# Antibody Fv variants against a bacterial DUF4440 domain-containing protein

Target, a bacterial DUF4440 domain-containing protein: MYGDQRTIEGVFQNFKTSYLYKDTIAYGRLLSPDFVFIYRNYDKGVDASWGRDQDMISTAGLFNASQALELVWNDIIVSSGDSSLMDISRGFNLTITFNPYDIIRLQGRVNVRIRRDSTDIWRIIRWRDESNY

Starting Fv, numbered sequentially along each chain: VH: DVQLQESGPSLVKPSQTLSLTCSVTGDSISNKEWSWIRKFPGNRLEYMGYVKYDDFYNYNPSLKSRISITRDTSKNQYYLDLNSVTTEDTATYYCANLSKGYWGQGTLVTVSA VL: DIVLTQSPATLSVTPGNSVSLSCRASQSVGNELHWYQQKSHESPRLLIKYTSTLASGIPSRFSGSGSGTDFTLSINSVETEDFGMYFCQQDLLSPFTFGGGTKLEIK

This is the structural model for those sequences.
């Protein structure tokens, strides 16, 4: 179920599994203290952001409000970096079941920046929304 | 070696559209961010915007509906169109891939009646 | 928009001396602050990426430090080839922005 967070694929697997089990502790281990979530304000044409604390609050809210979550990662679109810092663009499909009559299916794209620390643990330092619906 | 080369007119009249081409050799434009930056008289640099995979684009809102950045992957080129120019658009225009540090030589465009 | 304020505007230095150039951001840019050098009639040249990582081919006398809103480019033992303009640039939040520059000149 949970993968090895000393690997890049383990980060994505643990993200998926934390959503499946709605496990905020496991989800929080994926984020660095300096984590930033970046989204586009399409009305103003500028980026906005929130940090780790707000992201944990928002994610816990989603976990509490939903009956089921399923996140499926698509193939990596582009990756670049080195053994300690990687930028990865990847698509995903997210199914949110609030109740049997309220099911939302989203297709998204993200550019994540992940960093490996001195103990070889990879953590997400930046999540940039690249969904262009 | 990767090379970027700007081409287009050096003189444009006010109210016209400024159109530039960036030709890229030594790398494919398909999967990277390709930017336009301009330098005004007085050494002020302005990031204009970029285009990348699947024609995803991001423009400086100061240029709003005046700017369009597009690409043609079959020609390995990308383009700047800036509409309704004024004398305040006089600048040296650069194409660039900032993450790799690749820049063209720059082309001076003067907007004058 | 994130405003990058560079100081000093001009820095006069005798070759062989060391200097530091400042860049301050109006809000945090994390570590996504980059430094460029531009000499007269040339294109900008990437010196430092991600605050402190030396770009390929850049001499080790250049170094970068800082975080968040307060960043420094240091040049140990300035050489005559180092004179010109220096710009900081952030690419965390669009619109991406440049600082106003610091001119490094002889004397």

All structures and binding outcomes here were computed, and none was measured experimentally.

## CDR-H2 and its light-chain neighbours

Trial 1 combined heavy-chain Y53→F with light-chain E32→K and L92→S, and was flagged for a large predicted loss of affinity. Y53 had rested against target I77 and S89 and hydrogen-bonded to E130. E32 had formed salt bridges with target R113 and R126, while L92 had touched I38. The variant could not be placed reliably on the target. Facing two arginines with a lysine was a plausible cause, although a hydroxyl and a hydrophobic contact were removed too. The starting Fv remained the working design.

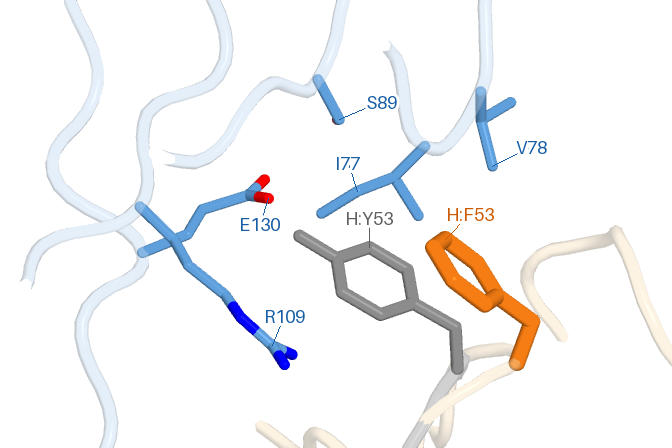
Heavy-chain Y53→F overlaid on the earlier pose near target I77, S89 and E130, with the old side chain gray, the new one orange and target residues blue. Dashes in these pictures mark polar contacts in a single prediction; some don't hold up in repeat predictions, and the text doesn't count them.

In trial 2, the variant with heavy-chain F56→S and light-chain S94→F was predicted to bind less tightly than the working design. F56, in CDR-H2, had lain against target E130 and N132, whereas the small serine found no lasting partner. In CDR-L3, F94 kept the backbone hydrogen bonds to target D47 but exchanged serine's side-chain hydrogen bond for packing. Heavy-chain contacts with target V78 and S89 also disappeared. Neither replacement was kept.

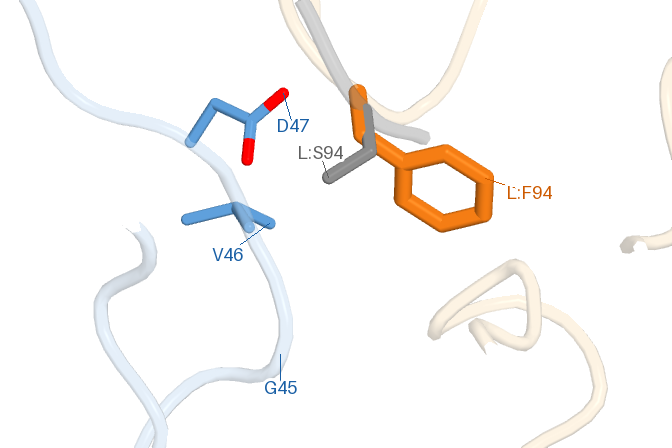
Light-chain S94→F beside target G45, V46 and D47.

Predicted binding after heavy-chain K52→P and light-chain S94→D, in trial 3, was sharply reduced. No dependable pose emerged. Proline removed the salt bridge from K52 to target E130 and may have distorted CDR-H2, while aspartate brought a negative charge to a position that had hydrogen-bonded to target D47. Either could have been responsible, and both were discarded.

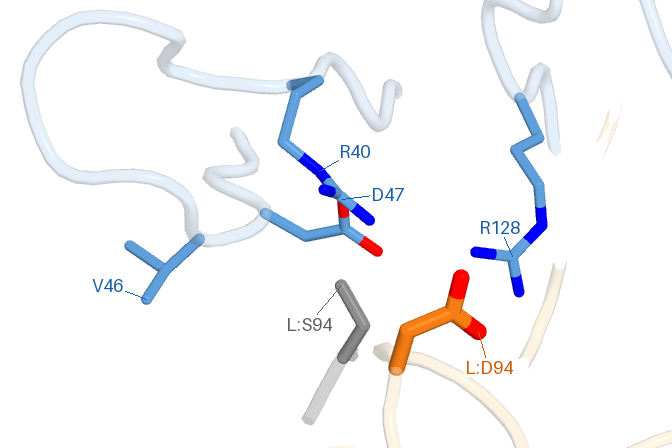
Light-chain S94→D with target R40, V46, D47 and R128.

With heavy-chain F56→D and light-chain S94→F, trial 4 was expected to bind comparably to the working design. F94 behaved as in trial 2, but D56 formed a salt bridge with target R40, which heavy-chain Y50, Y57 and N58 also engaged. The two trials differed only at position 56, so aspartate suited it better than serine here, probably because the new charge pair offset the lost aromatic packing. The working design was unchanged.

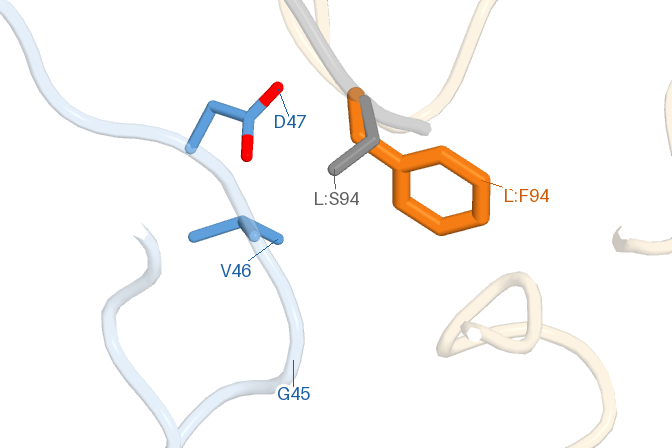
Light-chain S94→F near target G45, V46 and D47.

## CDR-L1, CDR-L2 and the target arginines

Trial 5 introduced heavy-chain F56→Y with light-chain G30→V and E32→D, and registered a predicted affinity gain. Y56 preserved the ring's contacts with target E130 and N132. V30 reached target D34, where glycine had offered no side chain, and the shorter D32 retained the salt bridges to R113 and R126. Added contact without loss of charge pairing may explain the gain, although no replacement was isolated. All three entered the working design.

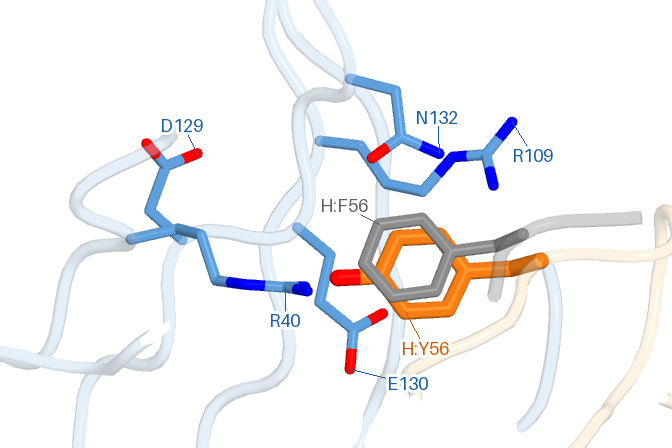
Heavy-chain F56→Y among target R40, R109, E130 and N132.

The trial 6 variant, carrying light-chain D32→Q and L92→M, was modelled as binding far less tightly. Its position on the target was uncertain. Neutral glutamine could not reproduce the salt bridges to target R113 and R126, and the more flexible methionine may have fitted less well against I38. Trial 1 had altered the same two positions, so their separate roles remained unresolved. The pair was dropped.

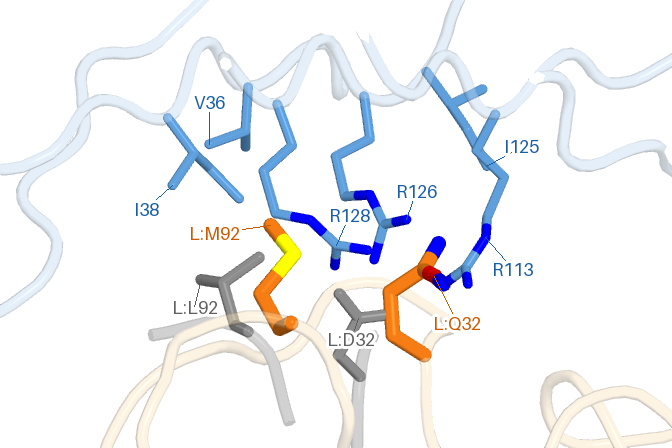
Light-chain L92→M and D32→Q with target I38, R113, R126 and R128.

After heavy-chain Y56→S and light-chain N31→R in trial 7, computed binding fell steeply. S56 touched target Y133 instead of E130 and N132. Light-chain N31 had only grazed target R115, and arginine now placed a like charge beside it. Heavy-chain E33 also came close to the similarly charged target E130, and light-chain Y50 shifted its hydrogen bond from R113 to R115. Repulsion and lost ring packing probably both contributed, and neither replacement was retained.

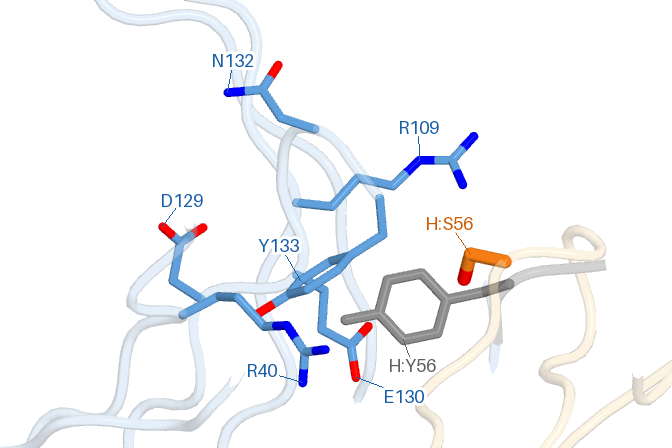
Heavy-chain Y56→S near target E130, N132 and Y133.

With light-chain T51→A and A55→V, trial 8 was predicted to bind much better. Neither CDR-L2 position made a persistent target contact before or after replacement, so direct contacts did not explain the result. Elsewhere, light-chain V30 and L92 gained packing against target R126 and N31 hydrogen-bonded to it, while L92 lost contact with I38. The replacements may have indirectly adjusted how the neighbouring loops sat. Both were carried forward.

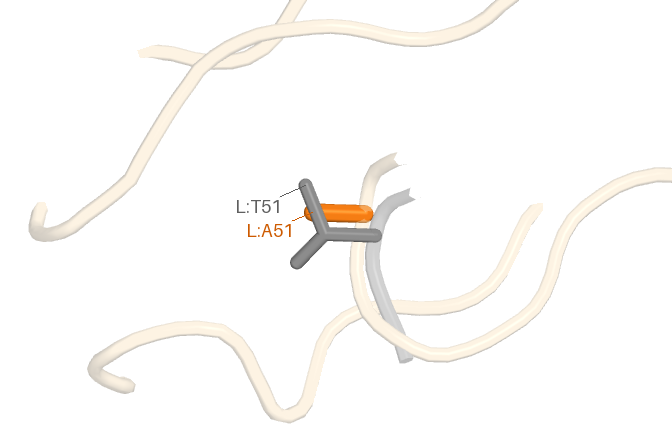
Light-chain T51→A, with no target residue near enough to be drawn.

Trial 9 paired heavy-chain D54→E with light-chain N31→D, and the prediction pointed to an affinity gain. The longer E54 maintained the salt bridge to target R109. At light-chain position 31, a hydrogen bond to target R126 became a salt bridge, placing a second acid beside D32. This added charge complementarity was the more visible explanation, though the glutamate may have helped as well. Both joined the working design.

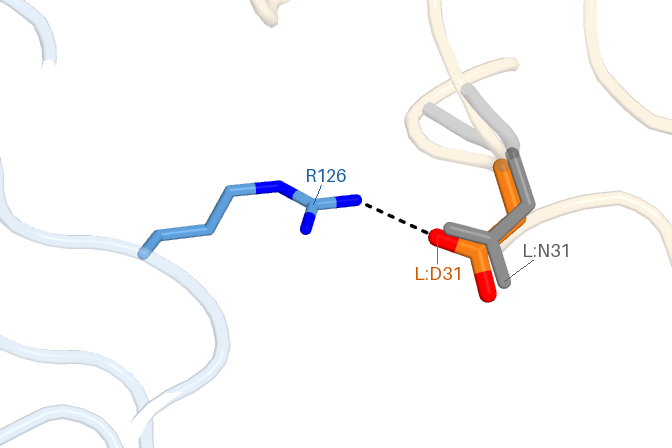
Light-chain N31→D beside target R126.

In trial 10, the variant bearing light-chain D31→N, D32→E and S94→F was computed to bind less tightly. N31 gave up the salt bridge to target R126 and only brushed I125, and light-chain V30 also lost R126. E32 kept both its salt bridges, and F94 made the same kinds of contact with target D47 as serine had. The looser hold on R126 offered the clearest explanation. None of the three was adopted.

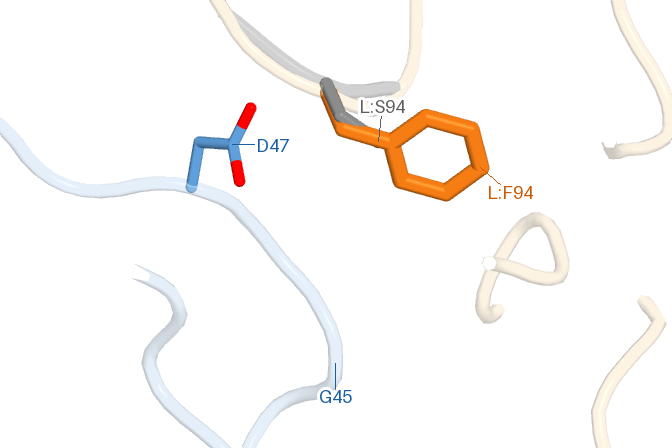
Light-chain S94→F next to target G45 and D47.

Predicted binding was reduced after light-chain D31→R and Y50→R in trial 11. R31 found no stable partner in place of the salt bridge to target R126, and light-chain V30 again lost that residue. Y50 had lain against target L85 and R113 and hydrogen-bonded to R113. R50 still touched R113, but brought positive charge close to both it and R115. As in trial 7, this basic surface appeared to disfavor added arginine, and the working design stood.

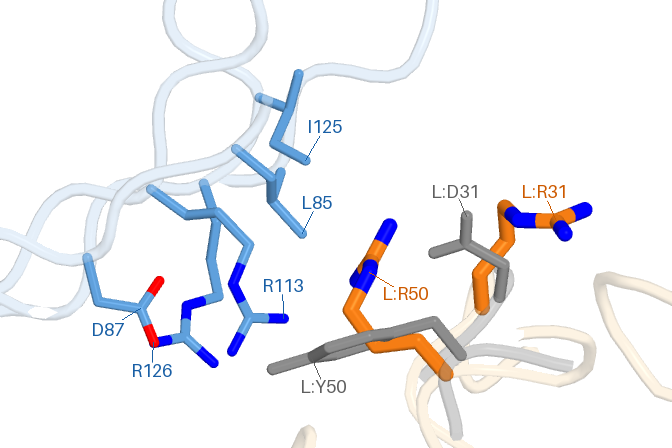
Light-chain Y50→R and D31→R facing target L85, D87, R113 and R126.

## CDR-L3, CDR-L1 and the heavy-chain loops

With heavy-chain N31→L and light-chain L93→F and S94→D, trial 12 was expected to bind much more poorly. Heavy-chain N31, in CDR-H1, had rested on target V78, which leucine hardly reached. The bulkier F93 lay against target S49 instead of I38 and D47. D94 gained a salt bridge with target R128, but sat near the like charge of D47 and lost the hydrogen bond joining the two backbones. Disruption along this target strand seemed to outweigh the new charge pair, and all three were discarded.

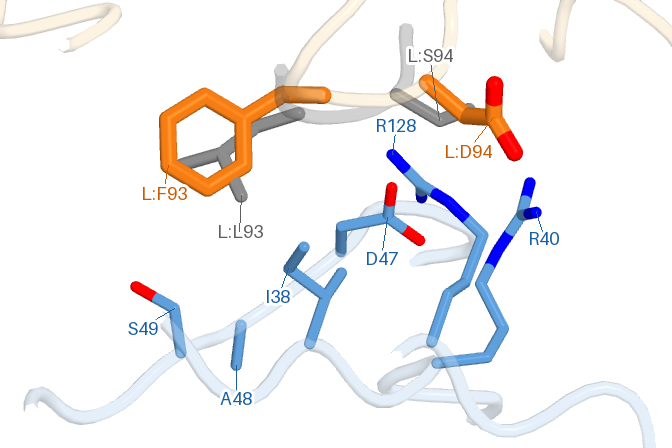
Light-chain S94→D and L93→F with target I38, D47, S49 and R128.

Trial 13, comprising heavy-chain Y57→R and light-chain D32→S, carried a large predicted affinity loss. R57 preserved the hydrogen bond to target R40, which used the binder's backbone. S32 lost both salt bridges and made only marginal contact with target R113, while light-chain V30 and D31 both disengaged from R126. This suggested that the acid at position 32 anchored CDR-L1, although a cost from the added arginine could not be excluded. The working design was retained.

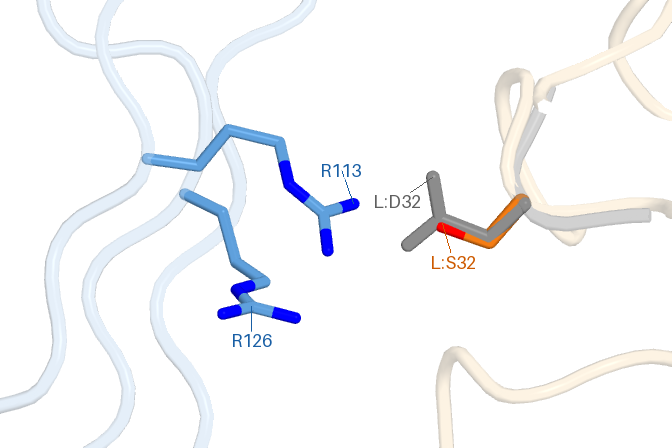
Light-chain D32→S opposite target R113 and R126.

The trial 14 variant, with heavy-chain Y53→H and Y56→T, was predicted to bind less tightly. By then, Y53 packed against target I77, V78, S89 and R109 and hydrogen-bonded to S89 and E130. The smaller histidine kept only I77 and V78. T56 traded packing on target E130 for a hydrogen bond to R109, and heavy-chain Y57 lost its bond to R40. The smaller side chains apparently covered this surface less well, and neither was kept.

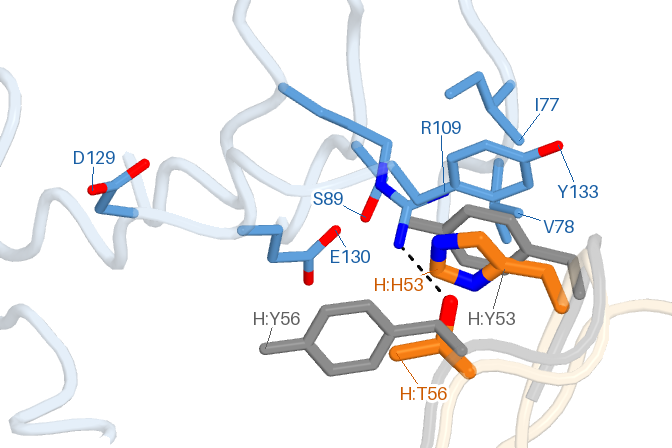
Heavy-chain Y53→H and Y56→T among target I77, V78, S89, R109 and E130.

Modelled binding after heavy-chain Y53→F and light-chain D32→E, in trial 15, was greatly reduced. Lacking the hydroxyl, F53 lost the hydrogen bonds to target S89 and E130 and packed only against I77 and R109. E32 retained its salt bridges and added packing on target R126. The contacts thus implicated the missing hydroxyl, although E32 had also featured in the decline in trial 10. Both replacements were set aside.

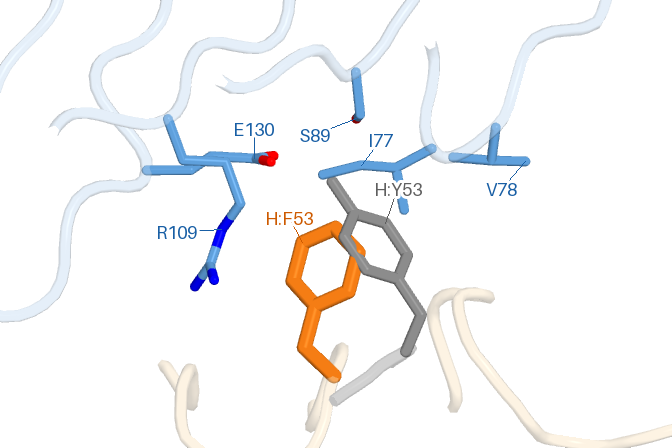
Heavy-chain Y53→F with target I77, V78, S89, R109 and E130.

With heavy-chain D55→W and light-chain V30→E and L93→Q, trial 16 was expected to bind far more weakly. No trustworthy pose was obtained. D55 had only skimmed target Y133, and tryptophan added considerable bulk there. V30 had packed against target D34 and R126, so glutamate risked repulsion from D34, while glutamine made the contact with target I38 more polar. These possible costs could not be separated, and none of the replacements was kept.

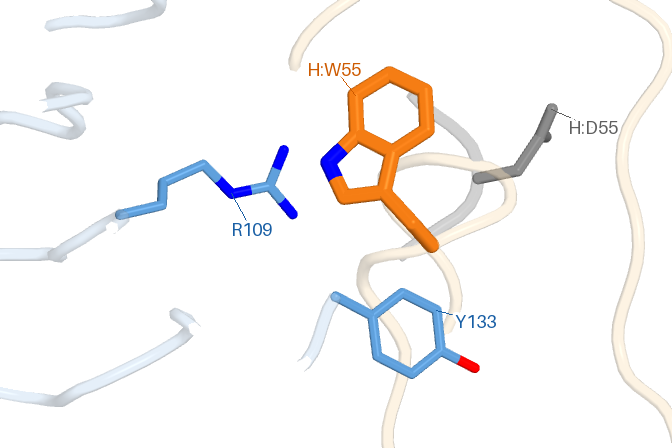
Heavy-chain D55→W overlaid on the earlier pose near target R109 and Y133.

## The interface as a whole

The best design came from trial 9 and was predicted to bind far better than the starting Fv, with a confidently modelled interface. It carried heavy-chain D54→E and F56→Y, and light-chain G30→V, N31→D, E32→D, T51→A and A55→V.

Final Fv: VH: DVQLQESGPSLVKPSQTLSLTCSVTGDSISNKEWSWIRKFPGNRLEYMGYVKYEDYYNYNPSLKSRISITRDTSKNQYYLDLNSVTTEDTATYYCANLSKGYWGQGTLVTVSA VL: DIVLTQSPATLSVTPGNSVSLSCRASQSVVDDLHWYQQKSHESPRLLIKYASTLVSGIPSRFSGSGSGTDFTLSINSVETEDFGMYFCQQDLLSPFTFGGGTKLEIK

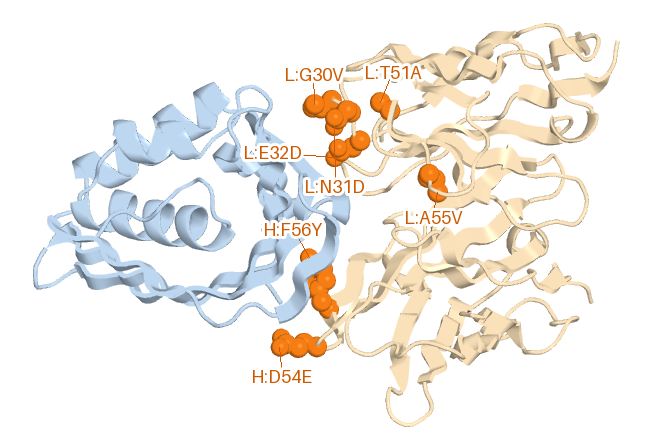
The whole final complex, with the target pale blue, the binder pale orange and side chains that differ from the start as orange spheres.

The predictions favored acids at light-chain positions 31 and 32 against target R126 and R113, flanked by V30 and Y50. Every variant that removed the acid at 32, or added arginine at 31 or 50, fared worse. They also favored light-chain A51 and V55 as a pair, despite their lack of direct contact.

In the heavy chain, the predictions favored tyrosine at 53, packing on target I77 and V78 and hydrogen-bonding to S89 and E130. Beside it, K52 paired with target E130 and an acid at 54 with R109. Position 56 was best served by an aromatic ring, with aspartate a possible alternative through target R40, while serine and threonine appeared only in weaker variants.

In light-chain CDR-L3, the preferred models kept leucines at 92 and 93 against target I38, P95 against V46, and backbone hydrogen bonds to D47 and R128. Serine suited position 94, where phenylalanine showed no clear advantage and aspartate appeared best avoided. Because replacements were always made in combination, these single-position preferences remained inferences.